User: The target is a DUF5069 domain-containing protein from Verrucomicrobiota, and the binder is a nanobody.
Target sequence: MPSVPGLRSAREKVGRLVYFGRMLDKVRLHARGLLPPDFVTNLGYGVPRSLDGRCCTFLGVRYEALVARVLQGGSDEEILAWAHANGTPRSDADCELFNAFMSKRGWRDDGSETLRRRIVEFGLTGKPIDTYFDLFDYDEGRAS
Starting binder: EVQLVESGGGLVQAGGSLRLSCVASGIDIGDSINAWYRQPPGNERDWVATISEEGTYYADSVKGRFTVSRDNAKNTLYLQMNSLEPEDTATYYCWDFYHNIWGQGTLVTVSS

Here is the predicted structure of the unmutated complex.
């Protein structure tokens, strides 16, 4: 799949958190009609263990409230501050655990079988993909 | 076939009220996130209000004057607009987040 302009890597941080910035980019692109259809089915709670859902559960906010806040505008930092104020305060240690879990999702866990299927479906067989973050990088042209 | 159709726009004096409707067909809006946007003449489309199962949210410029609601049995989204001001003049669009479907718009003109 070609790159999606305006969609950052899941590895990029906003404040102390991986993935959060990418989640915001998906909402912003979607509202502008620029998010490819394949990504739209993965917004929010498309699967109970979705990365959007896990990020929102970690922050203690509902995805729908986050969407409404993103649609209002503002910077990533403003939206993260809103999430902390309206959700669960998180320590540096909490964020470290979240980042480690998210960055390794798909490696020797209950998401591994689905990841292996996705690798084949995306035509990426043989690439060194161990996690969903790896998959995104190869699928979106950040890695080769 | 999937569509959203807005209605209820028109000409109104400043201080007046209007109620916009958005009827959905081919999709069920009850499990989605729905929004109202507006596009003033010669300007970009601006967010107005959002409704989901979680709650309602409003742009600062319309808080206290506009109320978004929906009737899931009628598959219809509403925007009640009170205390209208000339800067509320715009074409109003409804949007369904998960299906990424926009209506064609309904024009609201607020005269001073």
């Amino acid at each position: 799949m070609p790159s999606v302009p305006g969609l950052r890597s899941a590895r990029e941080k906003v404040g102390r958190l991986v993935y959060f910035g990418r989640m915001l980019d998906k909402v912003r692109l979607h509202a502008r009609g620029l998010l490819p259809p394949d990504f739209v089915t993965n917004l929010g709670y498309g699967v109970p263990r979705s990365l959007d859902g896990r990020c929102c559960t970690f922050l203690g906010v509902r995805y729908e409230a986050l969407v409404a806040r993103v649609l209002q505008g503002g910077s990533d930092e403003e939206i993260l501050a809103w999430a902390h104020a309206n959700g669960t305060p998180r320590s540096d240690a909490d964020c470290e655990l979240f980042n480690a879990f998210m960055s390794k999702r798909g490696w020797r866990d209950d998401g591994s079988e689905t990841l292996r299927r996705r690798i084949v479906e995306f035509g990426l067989t043989g690439k060194p993909i161990d996690t969903y973050f790896d998959l995104f990088d190869y699928d979106e042209g950040r890695a080769s | 076939e999937v569509q959203l159709v807005e209605s209820g726009g028109g000409l109104v004096q400043a201080g007046g009220s209007l109620r916009l409707s958005c009827v959905a067909s081919g999709i069920d809006i009850g499990d989605s996130i729905n929004a109202w946007y507006r596009q003033p003449p010669g300007n970009e489309r601006d967010w107005v209000a959002t409704i989901s199962e979680e709650g309602t949210y409003y742009a600062d410029s319309v808080k206290g004057r506009f109320t978004v609601s929906r009737d899931n049995a009628k598959n219809t989204l509403y925007l009640q607009m009170n205390s209208l001001e000339p800067e509320d003049t715009a074409t109003y669009y409804c949007w369904d987040f998960y299906h990424n479907i926009w209506g064609q718009g309904t024009l609201v003109t607020v005269s001073s």
How does this starting design sit on its target?

Model: Everything here, poses and binding effects alike, is computational inference, not laboratory observation. Residues are numbered sequentially along each chain. In the modelled pose, the nanobody lies across target helices and nearby loops. CDR3 supplies Trp95, against His30, Ala31 and Leu71, and Phe97, which reaches Val27, His30, Leu43, Tyr63 and Val67. CDR1 adds Ile33, on Glu64 and Val67. CDR2 lines up along Arg62, Glu64, Ala65 and Ala68, while framework Trp47 covers Leu71 and Gln72.

User: Start with CDR1. What about Ile33→Met?

Model: Ile33 rests on the target's Glu64 and Val67. The variant scores far below the parent sequence, which stays as it is. The model finds no reliable placement for Met33. Both side chains are hydrophobic, so the trouble may be the shape of the longer, more flexible methionine in this setting.

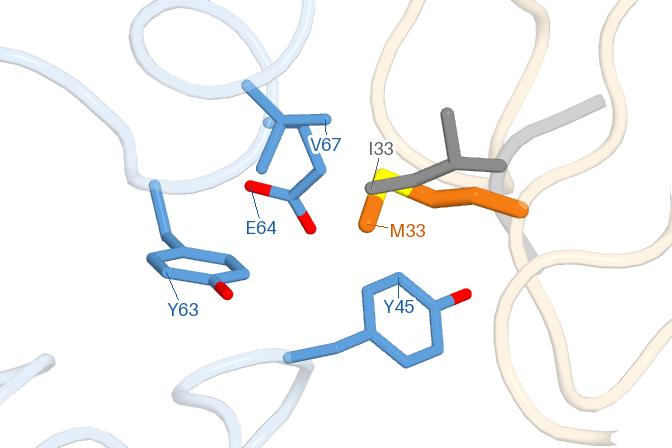
Ile33→Met, with the old side chain in gray, the new one in orange and target residues Tyr45, Tyr63, Glu64 and Val67 in blue. Only one of the repeated predictions is pictured each time, with dashes for its possible hydrogen bonds; the text follows the consensus of the predictions, so the two can differ.

User: And its CDR1 neighbours, Asp31→Gly with Ser32→Asn?

Model: Neither old residue has a steady contact with the target. The pair underperforms the parent sequence in silico, so neither swap is kept. The new residues aren't placed with confidence either, and the contacts don't explain the drop.

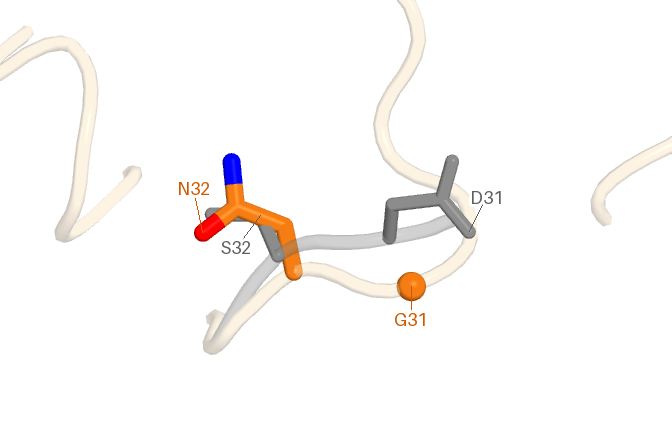
Asp31→Gly and Ser32→Asn, laid onto the parent sequence's pose, with no target residue close enough to be drawn.

User: Now a pair across two loops: Ile33→Met in CDR1 and Ser52→Gly in CDR2.

Model: Ile33 touches Glu64 and Val67, and Ser52 also leans on Glu64. Together the swaps score above the parent sequence and are carried forward. Met33 now reaches Tyr45, Tyr63, Glu64 and Val67, while Gly52 only grazes Tyr45 and Glu64. Since Met33 fares badly beside Ser52, the smaller glycine may make room for it, though Gly52 alone is untested.

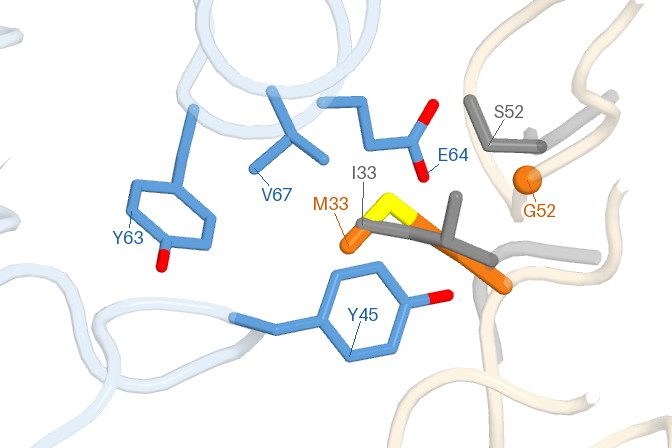
Ile33→Met and Ser52→Gly, beside target residues Tyr45, Tyr63, Glu64 and Val67.

User: From that new parent, what do Ser32→Tyr and Met33→Pro do?

Model: Ser32 offers a backbone hydrogen bond to the target's Tyr45, and Met33 fills the patch formed by Tyr45, Tyr63, Glu64 and Val67. This variant is far less likely to bind, by the model, and the parent sequence stands. No dependable pose emerges. Bulky tyrosine and rigid proline could each disturb the loop; the pair can't say which matters more.

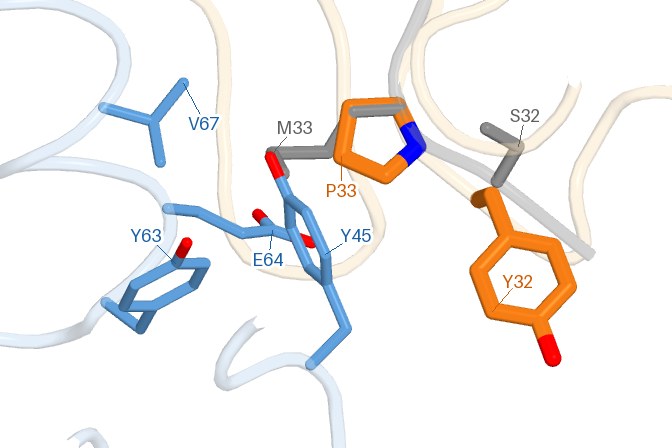
Ser32→Tyr and Met33→Pro, near target residues Tyr45, Tyr63, Glu64 and Val67.

User: Consider three CDR2 swaps together: Gly52→Asn, Gly55→Thr and Tyr57→Phe.

Model: Gly52 skims Tyr45 and Glu64, Gly55 gives Glu64 a backbone hydrogen bond, and Tyr57 hydrogen-bonds Glu64 while covering Ala65 and Ala68. The trio falls far short of the parent sequence in silico, so none is adopted. The model loses its confident pose. Two glycines gain bulk and Tyr57 loses its hydroxyl, any of which may contribute.

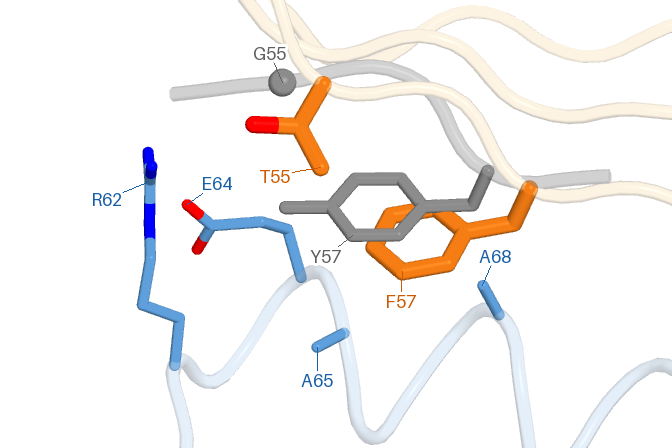
Gly52→Asn, Gly55→Thr and Tyr57→Phe, near target residues Arg62, Glu64, Ala65 and Ala68.

User: In CDR3, how about Trp95→Asp with Phe97→Leu?

Model: Trp95 lies against His30 and Ala31. Phe97 sits among His30, Leu43, Tyr63 and Val67, with a backbone hydrogen bond to His30. The double variant scores far below the parent sequence, which is unchanged. Neither new residue is placed reliably. Losing two aromatic rings and adding a charge probably costs hydrophobic contact, but the shares can't be separated.

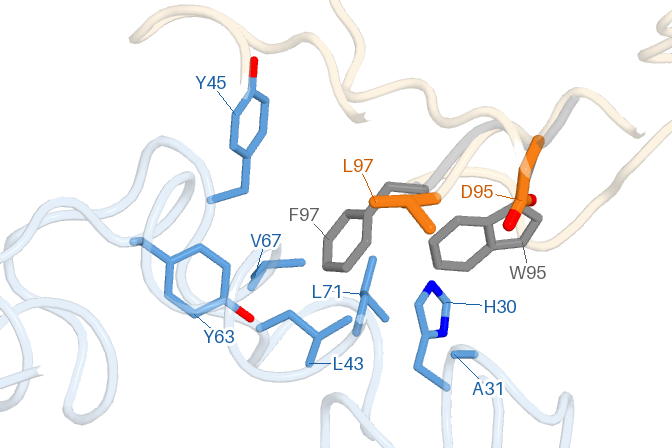
Trp95→Asp and Phe97→Leu, laid onto the parent sequence's pose, near target residues including His30, Ala31, Leu43, Tyr63 and Val67.

User: Back in CDR2, take Tyr57→Lys by itself.

Model: Tyr57 hydrogen-bonds Glu64 and lies over Glu64, Ala65 and Ala68. With lysine there, the variant is far less likely to bind, by the model; Tyr57 stays. Lysine's positive charge might be expected to suit Glu64, yet no trustworthy pose appears. Losing the aromatic ring beside the alanines is a plausible reason.

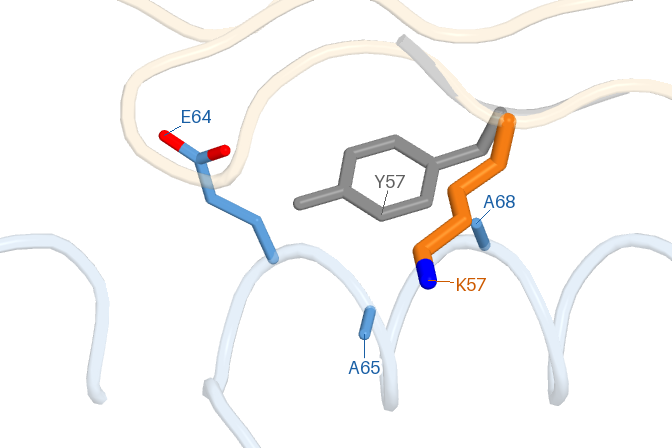
Tyr57→Lys, laid onto the parent sequence's pose, near target residues Glu64, Ala65 and Ala68.

User: What happens with Tyr98→Leu, in CDR3?

Model: Tyr98 has only marginal contact with the target's His30 and Val40. The variant outperforms the parent sequence in silico, and Leu98 is carried forward. Leucine now rests on Tyr45, although Ser32 gives up its backbone hydrogen bond to that same residue. The likely gain is a compact hydrophobic contact in place of a loose one.

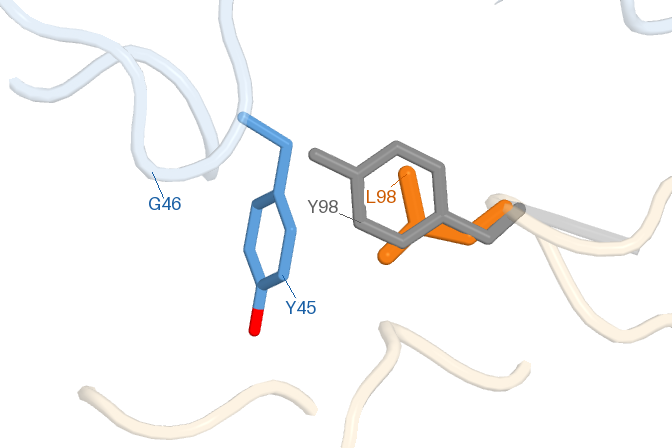
Tyr98→Leu, near target residues Tyr45 and Gly46.

User: With Leu98 in place, try Ser32→Asn alone.

Model: Ser32 now merely brushes Tyr45. The swap scores below the parent sequence, so serine remains. Oddly, Asn32 is modelled with a backbone hydrogen bond to Tyr45, so the contacts don't account for the loss.

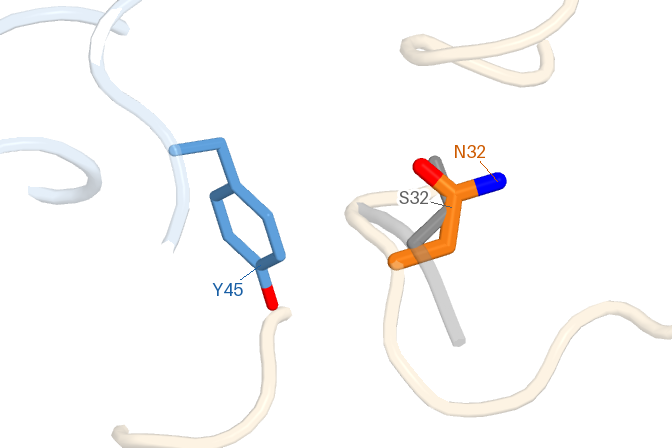
Ser32→Asn, near target residue Tyr45.

User: And Ser32→Asn combined with Asn34→Met and Glu53→Lys?

Model: Ser32 brushes Tyr45, Asn34 has no steady contact, and Glu53, in CDR2, makes a backbone hydrogen bond to Glu64. This variant outperforms the parent sequence in silico, and all three swaps are carried forward. Lys53 bonds through its backbone to both Tyr45 and Glu64, Asp31 gains a backbone bond to Tyr45, and Leu98 also reaches Leu43. Replacing a negative charge near Glu64 with a positive one may help. Asn32 alone does not, but the roles of Met34 and Lys53 remain unseparated.

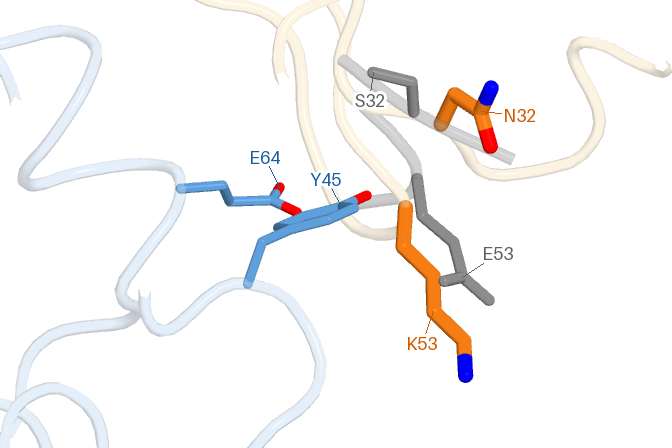
Ser32→Asn and Glu53→Lys, near target residues Tyr45 and Glu64.

User: On this latest parent, what about Thr50→Pro in CDR2?

Model: Thr50 makes only faint contact with Leu71. Even so, the variant scores far below the parent sequence, and threonine stays. The model can't settle the pose. Proline's rigidity may upset the loop, which would matter more than the small contact lost.

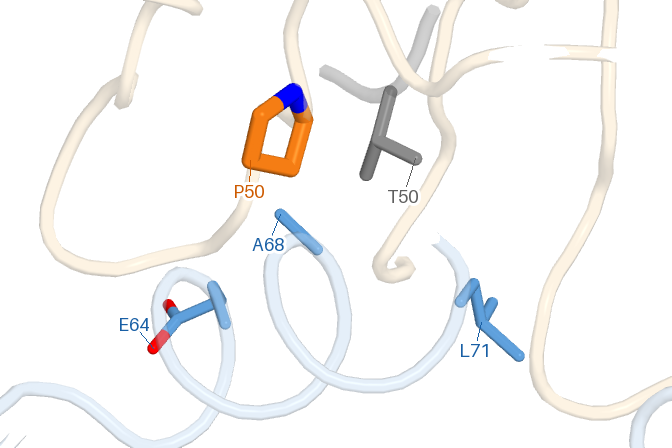
Thr50→Pro, near target residues Glu64, Ala68 and Leu71.

User: Does Met33→Leu change anything?

Model: Met33 touches Tyr45, Tyr63, Glu64 and Val67. The variant scores level with the parent sequence, so methionine is retained. Leu33 keeps all those contacts except Tyr63. Its similar hydrophobic character probably explains the near-tie.

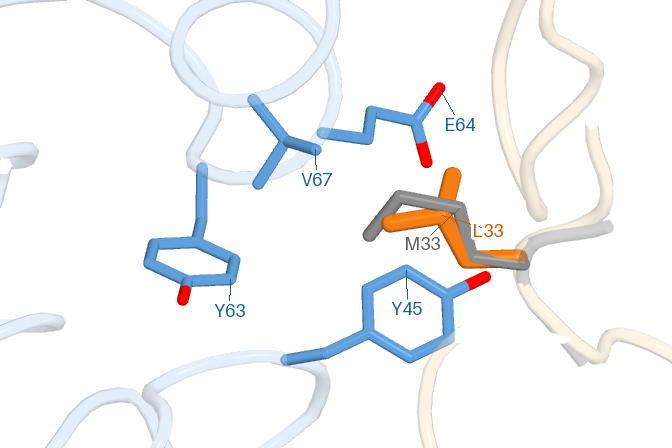
Met33→Leu, near target residues Tyr45, Tyr63, Glu64 and Val67.

User: Next, a trio: Gly52→Arg, Lys53→Tyr and Phe97→Asn.

Model: Gly52 grazes Tyr45 and Glu64, Lys53 holds both by backbone hydrogen bonds, and Phe97 occupies the His30, Leu43, Tyr63 and Val67 patch. The combination underperforms the parent sequence by a wide margin in silico, and nothing is kept. No firm pose survives. Polar asparagine is a poor match for Phe97's hydrophobic surroundings, and arginine brings bulk to position 52, but the blame can't be divided.

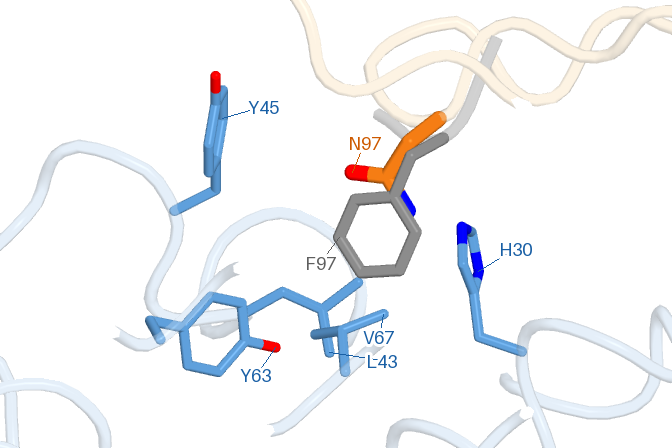
Phe97→Asn, laid onto the parent sequence's pose, near target residues His30, Leu43, Tyr45, Tyr63 and Val67.

User: How does Asn32→Val fare?

Model: Asn32 just brushes Tyr45. The variant is less likely to bind, by the model, and asparagine stays. Val32 brushes Tyr45 too, but its surroundings change: Asp31 loses its backbone bond to Tyr45, Met33 leaves Tyr63, and Leu98 leaves Leu43. Swapping a polar side chain for a hydrophobic one may unsettle the loop.

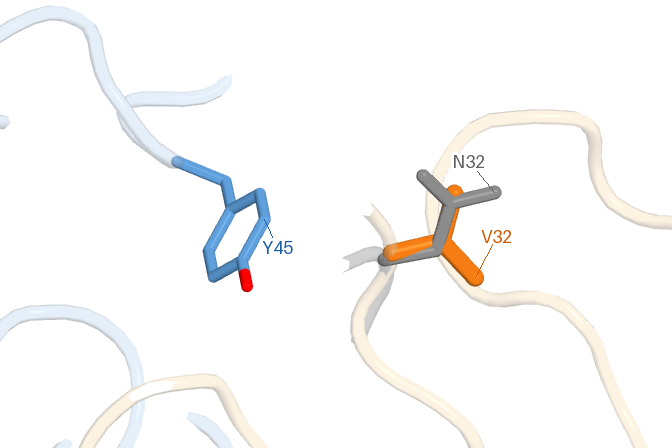
Asn32→Val, near target residue Tyr45.

User: And Gly52→Asn, this time alone?

Model: Gly52 barely meets Tyr45 and Glu64. The swap scores far below the parent sequence, so glycine is kept. The model no longer finds a convincing pose. Asparagine's extra bulk is the likeliest problem, in a spot where glycine leaves room.

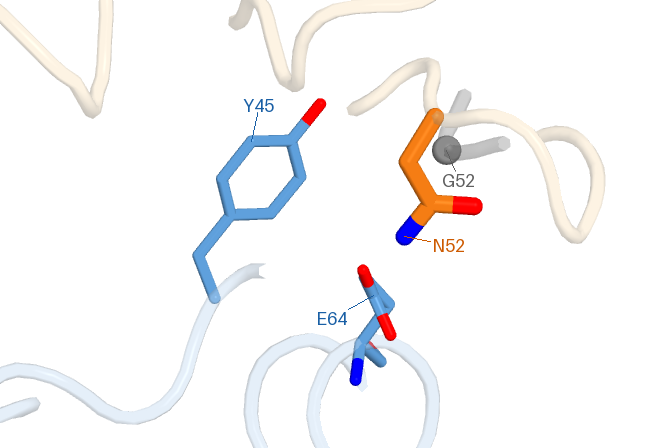
Gly52→Asn, near target residues Tyr45 and Glu64.

User: So which sequence comes out on top, and what does this target want from a binder?

Model: The best is the variant that brings in Asn32, Met34 and Lys53, on top of Met33, Gly52 and Leu98. It scores far above the starting design.
Final sequence: EVQLVESGGGLVQAGGSLRLSCVASGIDIGDNMMAWYRQPPGNERDWVATIGKEGTYYADSVKGRFTVSRDNAKNTLYLQMNSLEPEDTATYYCWDFLHNIWGQGTLVTVSS

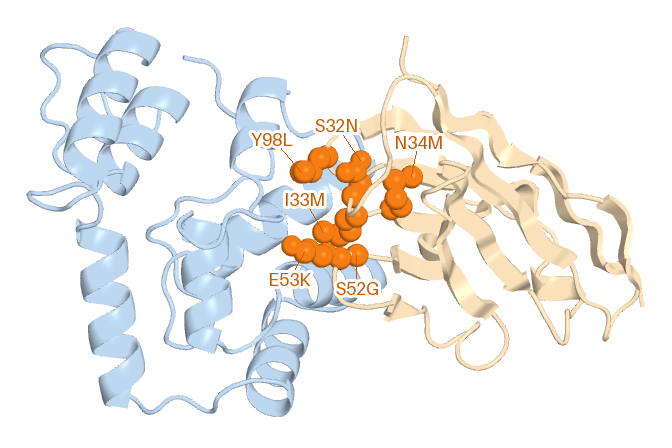
The whole final complex, with the target in pale blue, the binder in pale orange and the side chains that differ from the start as orange spheres.

The predictions favor a hydrophobic CDR3 centre: Trp95 on His30 and Ala31, Phe97 among His30, Leu43, Tyr63 and Val67, and Leu98 on Leu43 and Tyr45. Trp95 and Phe97 are changed only in combinations, so their separate weights stay uncertain.

Position 33 favors a flexible hydrophobic residue, methionine or leucine, with Gly52 beside it; methionine with Ser52 fares badly. Position 52 itself seems to want to stay small. Tyr57 appears to need its aromatic ring, and lysine is no substitute. Near Glu64, Lys53 looks preferable to glutamate, though it arrives with other swaps, while Glu54 pairs with Arg62 in a predicted salt bridge.

What to avoid, by the same predictions, is proline at position 50, added bulk at position 52, and valine at position 32. Asparagine at 32 depends on its company: it scores lower alone, yet belongs to the best design.